# Design review of an antibody Fv against YigI

The target was the medium/long-chain acyl-CoA thioesterase YigI from Pseudomonadota.

Target sequence (residues cited without a chain prefix): MSTNPLPTDPAALRAAFEAVIGRSPFTAWMGTSIEAIEPGQVTIRAPLRPEHRQHHGQAHGAVLAYMADTAVSWAAATVVGDVVTSEFKINLLAPARGQALSARGEVLRAGRRQAVVRADVWAHDGERREHVATCLATIAVLQAPVPA

Starting Fv, with heavy (HC) and light (LC) chains each numbered sequentially: VH: DVQLQESGPSLVKPSQTLSLTCSVTGDSSTSGDASWIRKFPGNRLEYMGYVFGGGSKNYNPSLKSRISITRDTSKNQYYLDLNSVTTEDTATYYCANYYLYYWGQGTLVTVSA VL: DIVLTQSPATLSVTPGNSVSLSCRASQSIADLLHWYQQKSHESPRLLIKYADERVSGIPSRFRGRGRGTRFRLSINSVETEDFGMYFCQQDFVYPLTFGGGTKLEIK

Co-folded model of the target and the binder:
């Protein structure tokens, strides 16, 4: 992400983050799109493709981690600007079976140097969805170093 | 309720491009995605490909040099273009949502000189 | 591509009797096998997902089972509205593929 200020209007914010997808080969390769975005909250989607699955037909845990990490990082970025994930912990709650994944990131607290963010991941089959992972993360704020 | 309807020509000449439109009405929660499937004479079904949210696409490798699936989300319409058709492309063409839960009624396209 | 082989090609039954339709995959597809019904002049209708999960609104006389390479669709006490074509479909490996179908007809 570029430096502040980020727009706060949801449509402008969506356009900014859609441009980020265009510049990020891995994110684009995953088929990631934005379902909803506003300051402090983001919901992303991706198709669950055969190459995302493990041998039992469920989403690979690493794919769920990708969804969670992207959701927490982007949610933080909407309020604090450029970020990098410092750490996250993910709990896998249920088999991730379906044809698409979604993840929602929500900032719990944003400070000058870091944000604490949660994410939840769902697997979708039509209108049915199942909560398959939950995540708590610390996101480090980049940019704008404080003068000495 | 989601309703899908295919439209387009029923007759296409060999070597031309087959172009079909899928119009979607009803539940907007499925907007941004669609699949195309065709059924040949003799009841063989073939999955052609999809477009999914954000414009992500995947095509059946047997068609990838000839197929394009696109969308206009402001009109809730999805488009199939199949280039360089032959008589072997004669089939009933269906649009469906990404999950294949809702299908259109299908449209027969005949490729004939 | 994964080949799905359905048998028998045609199955004749008297209403009230039960039937079983087979679908065999050319390699393991876990439980990612789905069943559709297509009646004359209609589009396919999804019946069962993931080998054994009936879609909402599908009568309980339809039951699926299987895992790996061998799958079956059972219809207990066939009713007159059940006649038509039945297709299995896999989405374990892209491209998605369908079986050749079983025609269920009145005996």
């Amino acid at each position: 992400m570029s430096t502040n200020p980020l727009p706060t209007d949801p449509a402008a914010l969506r356009a900014a983050f859609e441009a980020v997808i265009g510049r990020s080969p891995f994110t684009a390769w995953m088929g990631t799109s934005i379902e909803a975005i506003e300051p402090g909250q983001v919901t992303i989607r991706a198709p669950l493709r055969p190459e995302h699955r493990q041998h039992h037909g469920q989403a690979h845990g690493a794919v769920l981690a990708y969804m969670a990490d992207t959701a927490v990082s982007w949610a933080a970025a909407t309020v604090v600007g450029d970020v990098v994930t410092s750490e996250f912990k993910i709990n896998l709650l249920a088999p991730a079976r379906g044809q698409a994944l979604s993840a929602r990131g929500e900032v719990l607290r944003a400070g000058r140097r870091q944000a604490v963010v949660r994410a939840d991941v769902w697997a979708h089959d039509g209108e049915r969805r199942e909560h398959v992972a939950t995540c708590l993360a610390t996101i480090a704020v980049l940019q704008a170093p404080v003068p000495a | 309720d989601v309703q899908l309807q295919e439209s387009g020509p029923s007759l296409v000449k060999p070597s031309q491009t087959l172009s079909l439109t899928c119009s979607v009405t009803g539940d907007s929660s499925t907007s941004g995605d669609a699949s195309w499937i065709r059924k040949f004479p003799g009841n063989r079904l073939e999955y052609m490909g999809y477009v999914f949210g954000g414009g992500s696409k995947n095509y059946n490798p047997s068609l990838k040099s000839r197929i394009s699936i696109t969308r206009d989300t402001s009109k809730n319409q999805y488009y199939l273009d199949l280039n360089s058709v032959t008589t072997e492309d004669t089939a009933t063409y269906y649009c469906a949502n990404y999950y294949l839960y809702y299908w259109g009624q299908g449209t027969l396209v005949t490729v004939s000189a | 591509d994964i080949v799905l082989t359905q048998s028998p090609a045609t199955l004749s039954v008297t209403p009230g009797n039960s039937v079983s339709l087979s679908c065999r995959a050319s390699q393991s597809i876990a439980d990612l096998l789905h069943w559709y019904q297509q009646k004359s002049h209609e589009s396919p209708r999804l019946l069962i997902k993931y080998a054994d999960e009936r879609v909402s609104g599908i009568p309980s006389r339809f039951r699926g089972r299987g895992r790996g390479t061998r799958f079956r669709l059972s219809i207990n006490s066939v009713e007159t509205e059940d006649f038509g074509m039945y297709f299995c479909q896999q989405d374990f490996v892209y491209p998605l593929t369908f079986g050749g179908g079983t025609k269920l007809e009145i005996k």

However plausible, the structures and binding effects described here were computed, not measured.

## The CDR-L2 and CDR-H3 aromatics

HC S56I + LC Y50W + LC F92L + LC Y94W was likely an improvement, and became the template. In CDR-L2, LC W50 kept the tyrosine's packing on R97 and D125 and its hydrogen bond to D125, while the larger ring also reached G98 and Q99. HC I56 settled against G31, which the serine had only grazed. Both CDR-L3 substitutions loosened contacts, with G57 and P50.

Elsewhere, LC R67 gained a hydrogen bond to H56, and LC D91 traded one with R53 for one with Q99. The wider packing may have helped, but no substitution could be credited alone.

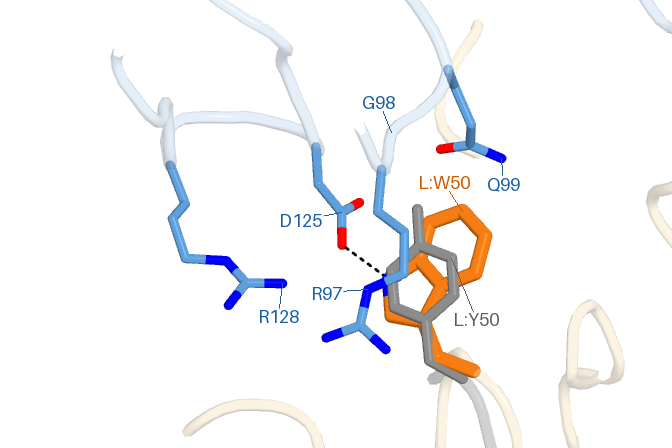
LC Y50W, with the old side chain gray, the new one orange, and target R97, G98, Q99, D125 and R128 blue. Here and below, any dashes link polar atoms that lie close in one sampled model; some don't hold up in repeat predictions, and the text doesn't count them.

Next came HC G53M + HC Y99D + LC K49Y + LC W50D. Predicted call: greatly reduced binding. No reliable complex emerged, so only the template's contacts offered clues. There, HC Y99 lay against Q99, A100 and H124 through G126, and the framework residue LC K49 formed a salt bridge with D125. Removing that lysine and turning two rings into carboxylates near D125 probably exchanged packing and attraction for repulsion.

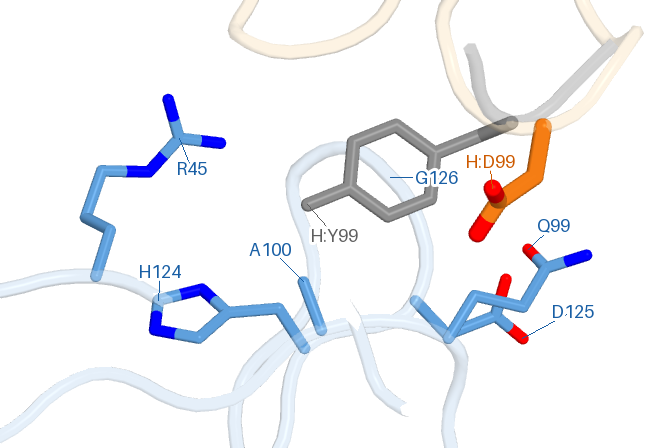
HC Y99D laid onto the template's pose, beside target Q99, A100 and H124 through G126.

What HC S29I + HC Y99G + LC W50Y + LC L92F did to predicted binding was weaken it. HC G99 retained only a glancing contact with Q99. LC Y50 hydrogen-bonded to D125 and the G98 backbone but covered less than tryptophan, while HC I29 and LC F92 made little or no contact. The Fv shifted: HC I56 and HC Y98 found new packing, but HC Y98 lost its hold on Q99 and HC D33 its salt bridge with R45. The missing CDR-H3 ring may have allowed that slip.

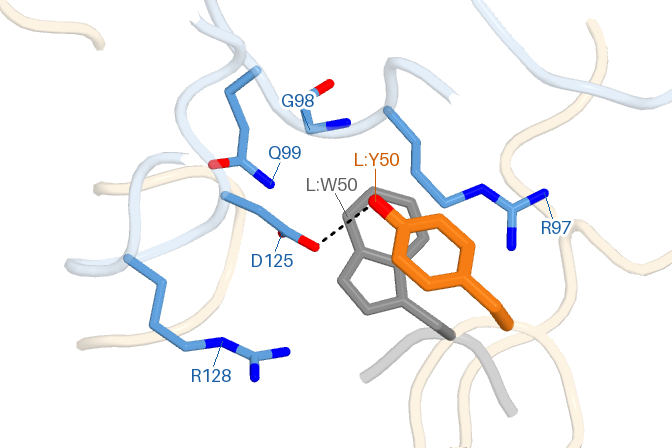
LC W50Y beside target R97, G98, Q99 and D125.

## The heavy chain around R45, P47 and R49

For the HC F52L + LC W94I variant, binding was expected to be far weaker than the template's. The Fv could not be placed with confidence. In CDR-H2, HC F52 had covered the R45–P47 strand and A100, whereas LC W94 had only brushed P50. Loss of the flat phenyl ring was therefore the likelier cause, though it was not isolated.

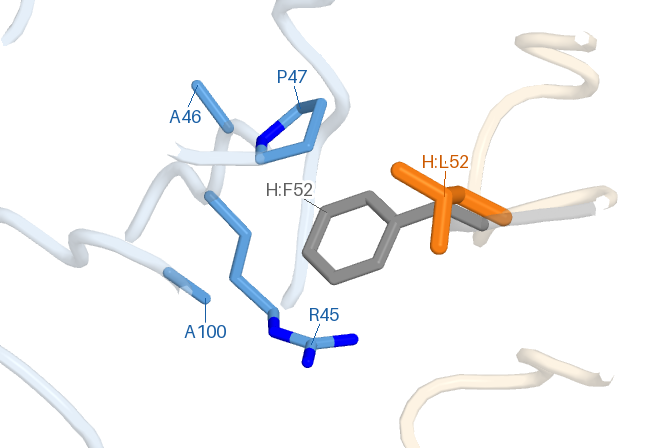
HC F52L laid onto the template's pose, beside target R45, A46, P47 and A100.

HC G54A + HC N58E was likely a step forward, and both CDR-H2 substitutions joined the template. The asparagine had made no steady contact, but HC E58 packed against R49 and formed a salt bridge with it, despite the like charge of nearby E51. HC A54 merely skimmed S33, as glycine had, so the charge pair seemed the better explanation, although neither change was tested separately.

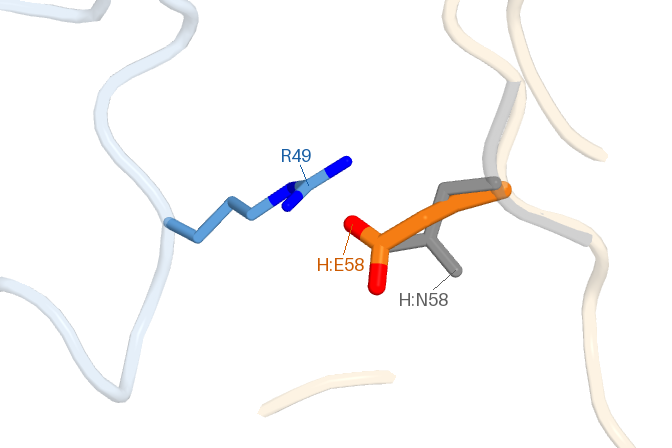
HC N58E beside target R49.

The next variant was HC G53R + HC Y98F. Predicted call: sharply reduced binding. Where glycine had lightly touched R45, HC R53 pressed a positive charge against it, and the HC D33 salt bridge to R45 disappeared. In CDR-H3, HC F98 still rested on P47 and Q99 but, lacking the hydroxyl, lost the hydrogen bond to the Q99 backbone. Either change could have been costly.

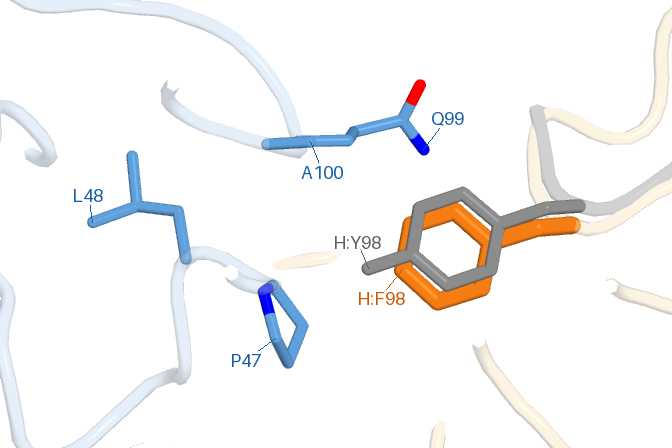
HC Y98F beside target P47, L48, Q99 and A100.

## CDR-H3 at target Q99

What HC F52L + HC Y98H + HC Y99F + LC K49R did to modelled binding was weaken it severely. No trustworthy pose was found. Although each substitution preserved some chemical character, together they altered the ring on the R45–P47 strand, both tyrosines on Q99, and the lysine linking Q99 and D125. This suggested that the site needed particular shapes as well as broadly suitable chemistry.

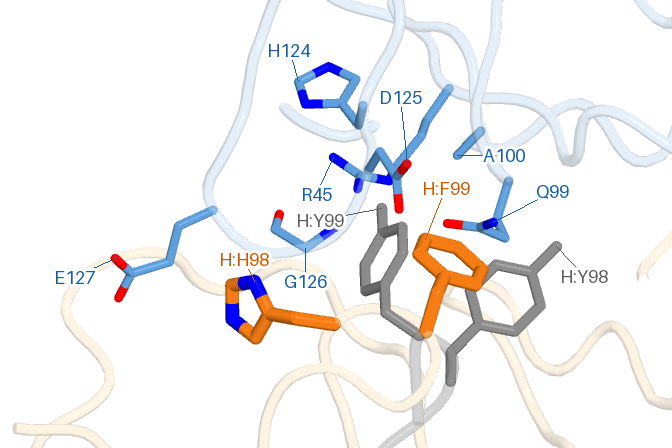
HC Y99F + HC Y98H beside target Q99, A100 and H124 through E127.

For HC Y98E alone, the expectation was much weaker binding than the template's, with no dependable pose. Tyrosine had combined packing on P47 and Q99 with a hydrogen bond to the Q99 backbone. Glutamate offered neither a ring nor a hydroxyl, and its charge was probably expensive to bury there. As a single substitution, it gave direct support for keeping HC Y98.

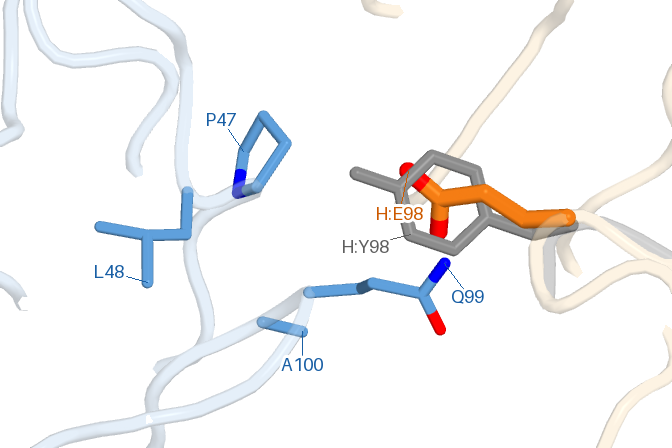
HC Y98E laid onto the template's pose, beside target P47, L48, Q99 and A100.

HC D33E + HC Y50H + HC Y98A + HC Y99P was likely a major setback. The bound arrangement was left uncertain. Both rings on Q99 were removed, and proline may also have distorted CDR-H3. That could have sufficed, masking any effect of lengthening the acidic partner of R45 or replacing HC Y50, which had lain at the fringe of P47 and R49.

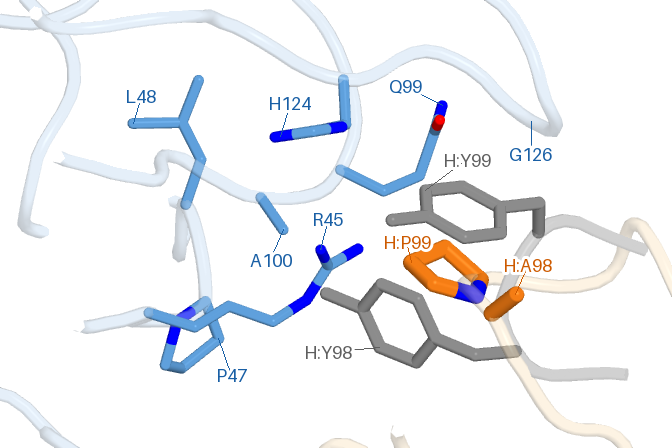
HC Y99P + HC Y98A beside target P47, Q99, A100, H124 and G126.

## The flanks near G57 and S33

LC D31Y was examined next. Predicted call: essentially unchanged binding. This CDR-L1 position gave up a salt bridge with R97 for packing on H56, G57, Q58 and R97, plus a hydrogen bond to the G57 backbone. The two kinds of interaction apparently balanced, and the template kept its aspartate.

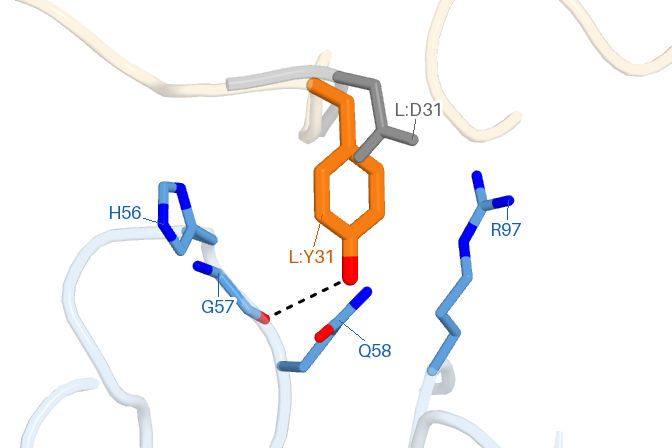
LC D31Y beside target H56, G57, Q58 and R97.

What HC A54H did to computed binding was leave it about as it was. Alanine had scarcely met S33, whereas histidine made a backbone hydrogen bond to it and another hydrogen bond to R14. HC E58 also no longer sat close to E51. Exposed hydrogen bonds compete with water, which may explain the lack of gain. The template retained alanine.

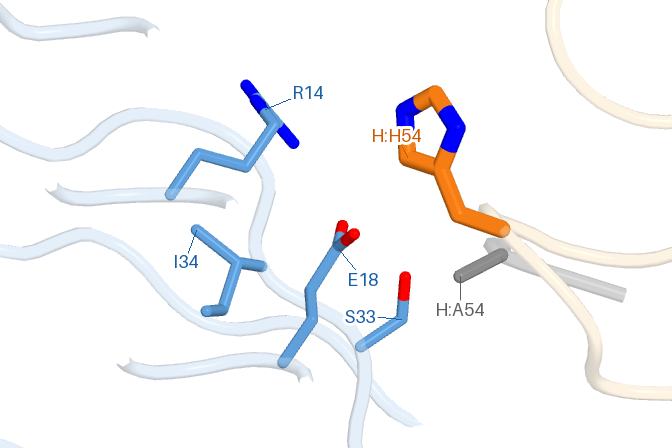
HC A54H beside target R14, E18, S33 and I34.

## The rings around D125

For HC T30E + HC Y99Q + HC Y101K + LC W50Y, binding was expected to fall far below the template's. No convincing complex was obtained. HC T30 had been marginal to R45, but the other three residues had all packed against D125, with HC Y101 and LC W50 also hydrogen-bonding to it. A lysine that might have paired with D125 apparently could not offset the lost aromatic surface.

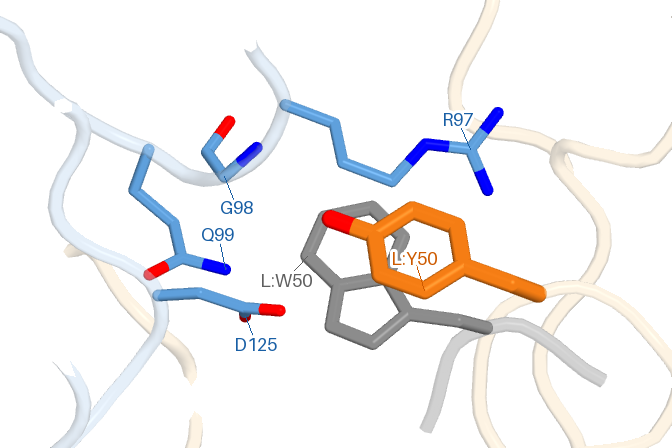
LC W50Y beside target R97, G98, Q99 and D125.

HC G53A + HC E58L + HC Y99W + HC Y101F was likely a large step back, again without a reliable pose. Leucine could not form the R49 salt bridge, and phenylalanine had no hydroxyl to offer D125. Tryptophan may have been too bulky for the site of HC Y99, and alanine added a methyl near R45. Their separate costs remained unknown.

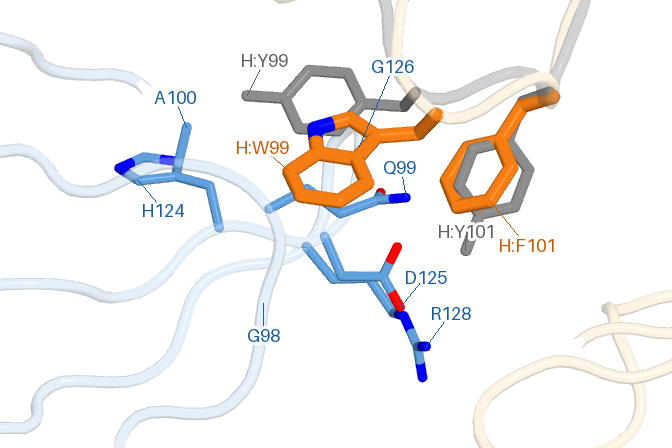
HC Y99W + HC Y101F laid onto the template's pose, beside target Q99, A100 and H124 through G126.

## The light chain near R53 and P50

LC L32D was tried alone. Predicted call: much poorer binding. The CDR-L1 leucine had nestled against R53 and G57, and aspartate replaced that packing with a salt bridge to R53. Backbone hydrogen bonds appeared elsewhere, but HC Y99 lost its packing on D125, LC W50 its packing on Q99, and LC D91 its hydrogen bond to Q99. The leucine's nonpolar bulk seemed to support the neighbouring contacts better than a charge pair did.

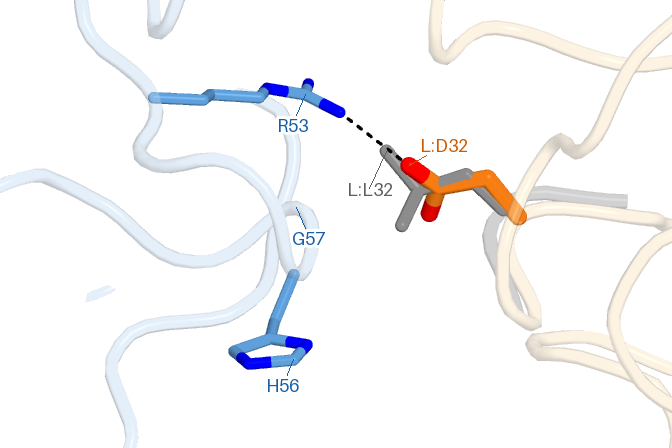
LC L32D beside target R53, H56 and G57.

What LC V93G did to predicted binding was strengthen it, and the substitution was kept. Valine and glycine alike made only faint contact with P50, so the contacts did not explain the gain. Glycine may have let CDR-L3 adopt a more comfortable shape.

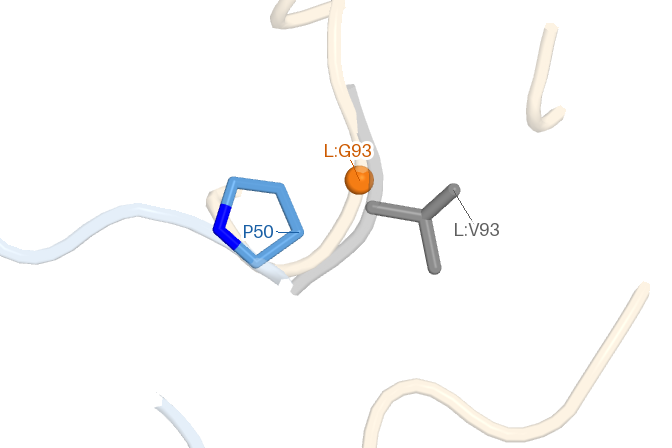
LC V93G beside target P50.

## The interface as a whole

The best design carried HC G54A + HC S56I + HC N58E + LC Y50W + LC F92L + LC V93G + LC Y94W. It was predicted to bind far better than the starting Fv, with a confidently modelled interface.

Final sequence: VH: DVQLQESGPSLVKPSQTLSLTCSVTGDSSTSGDASWIRKFPGNRLEYMGYVFGAGIKEYNPSLKSRISITRDTSKNQYYLDLNSVTTEDTATYYCANYYLYYWGQGTLVTVSA VL: DIVLTQSPATLSVTPGNSVSLSCRASQSIADLLHWYQQKSHESPRLLIKWADERVSGIPSRFRGRGRGTRFRLSINSVETEDFGMYFCQQDLGWPLTFGGGTKLEIK

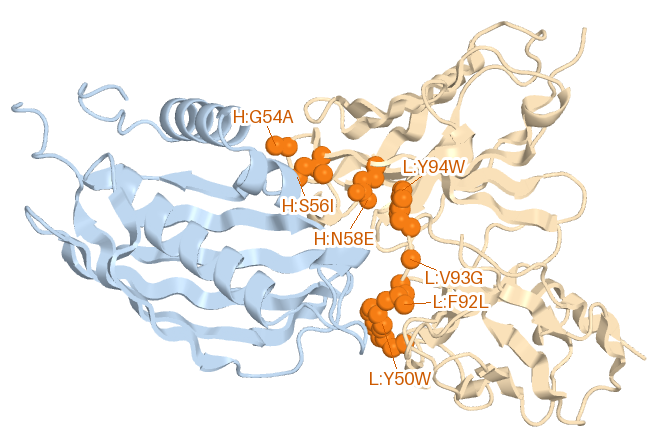
The final complex, with YigI pale blue, the Fv pale orange, and side chains that differ from the start as orange spheres.

The predictions favored an aromatic core: HC F52 on the R45–P47 strand, HC Y98 bonded to the Q99 backbone, and HC Y99, HC Y101 and LC W50 around D125. Of these, only HC Y98 was tested alone. Around the core, they favored complementary charges, pairing HC D33 with R45, HC E58 with R49, LC K49 with D125, and LC E53 with R97 and R128. Aliphatic side chains suited LC 32 and probably HC 56, and glycine suited LC 93. Tyrosine at LC 31 and histidine at HC 54 were tolerated without benefit.

The predictions disfavored acids in place of HC Y98 or LC L32, even when the latter gained a salt bridge. They also went against every combination that enlarged HC G53 beside R45 or replaced a ring of that core, even with another aromatic.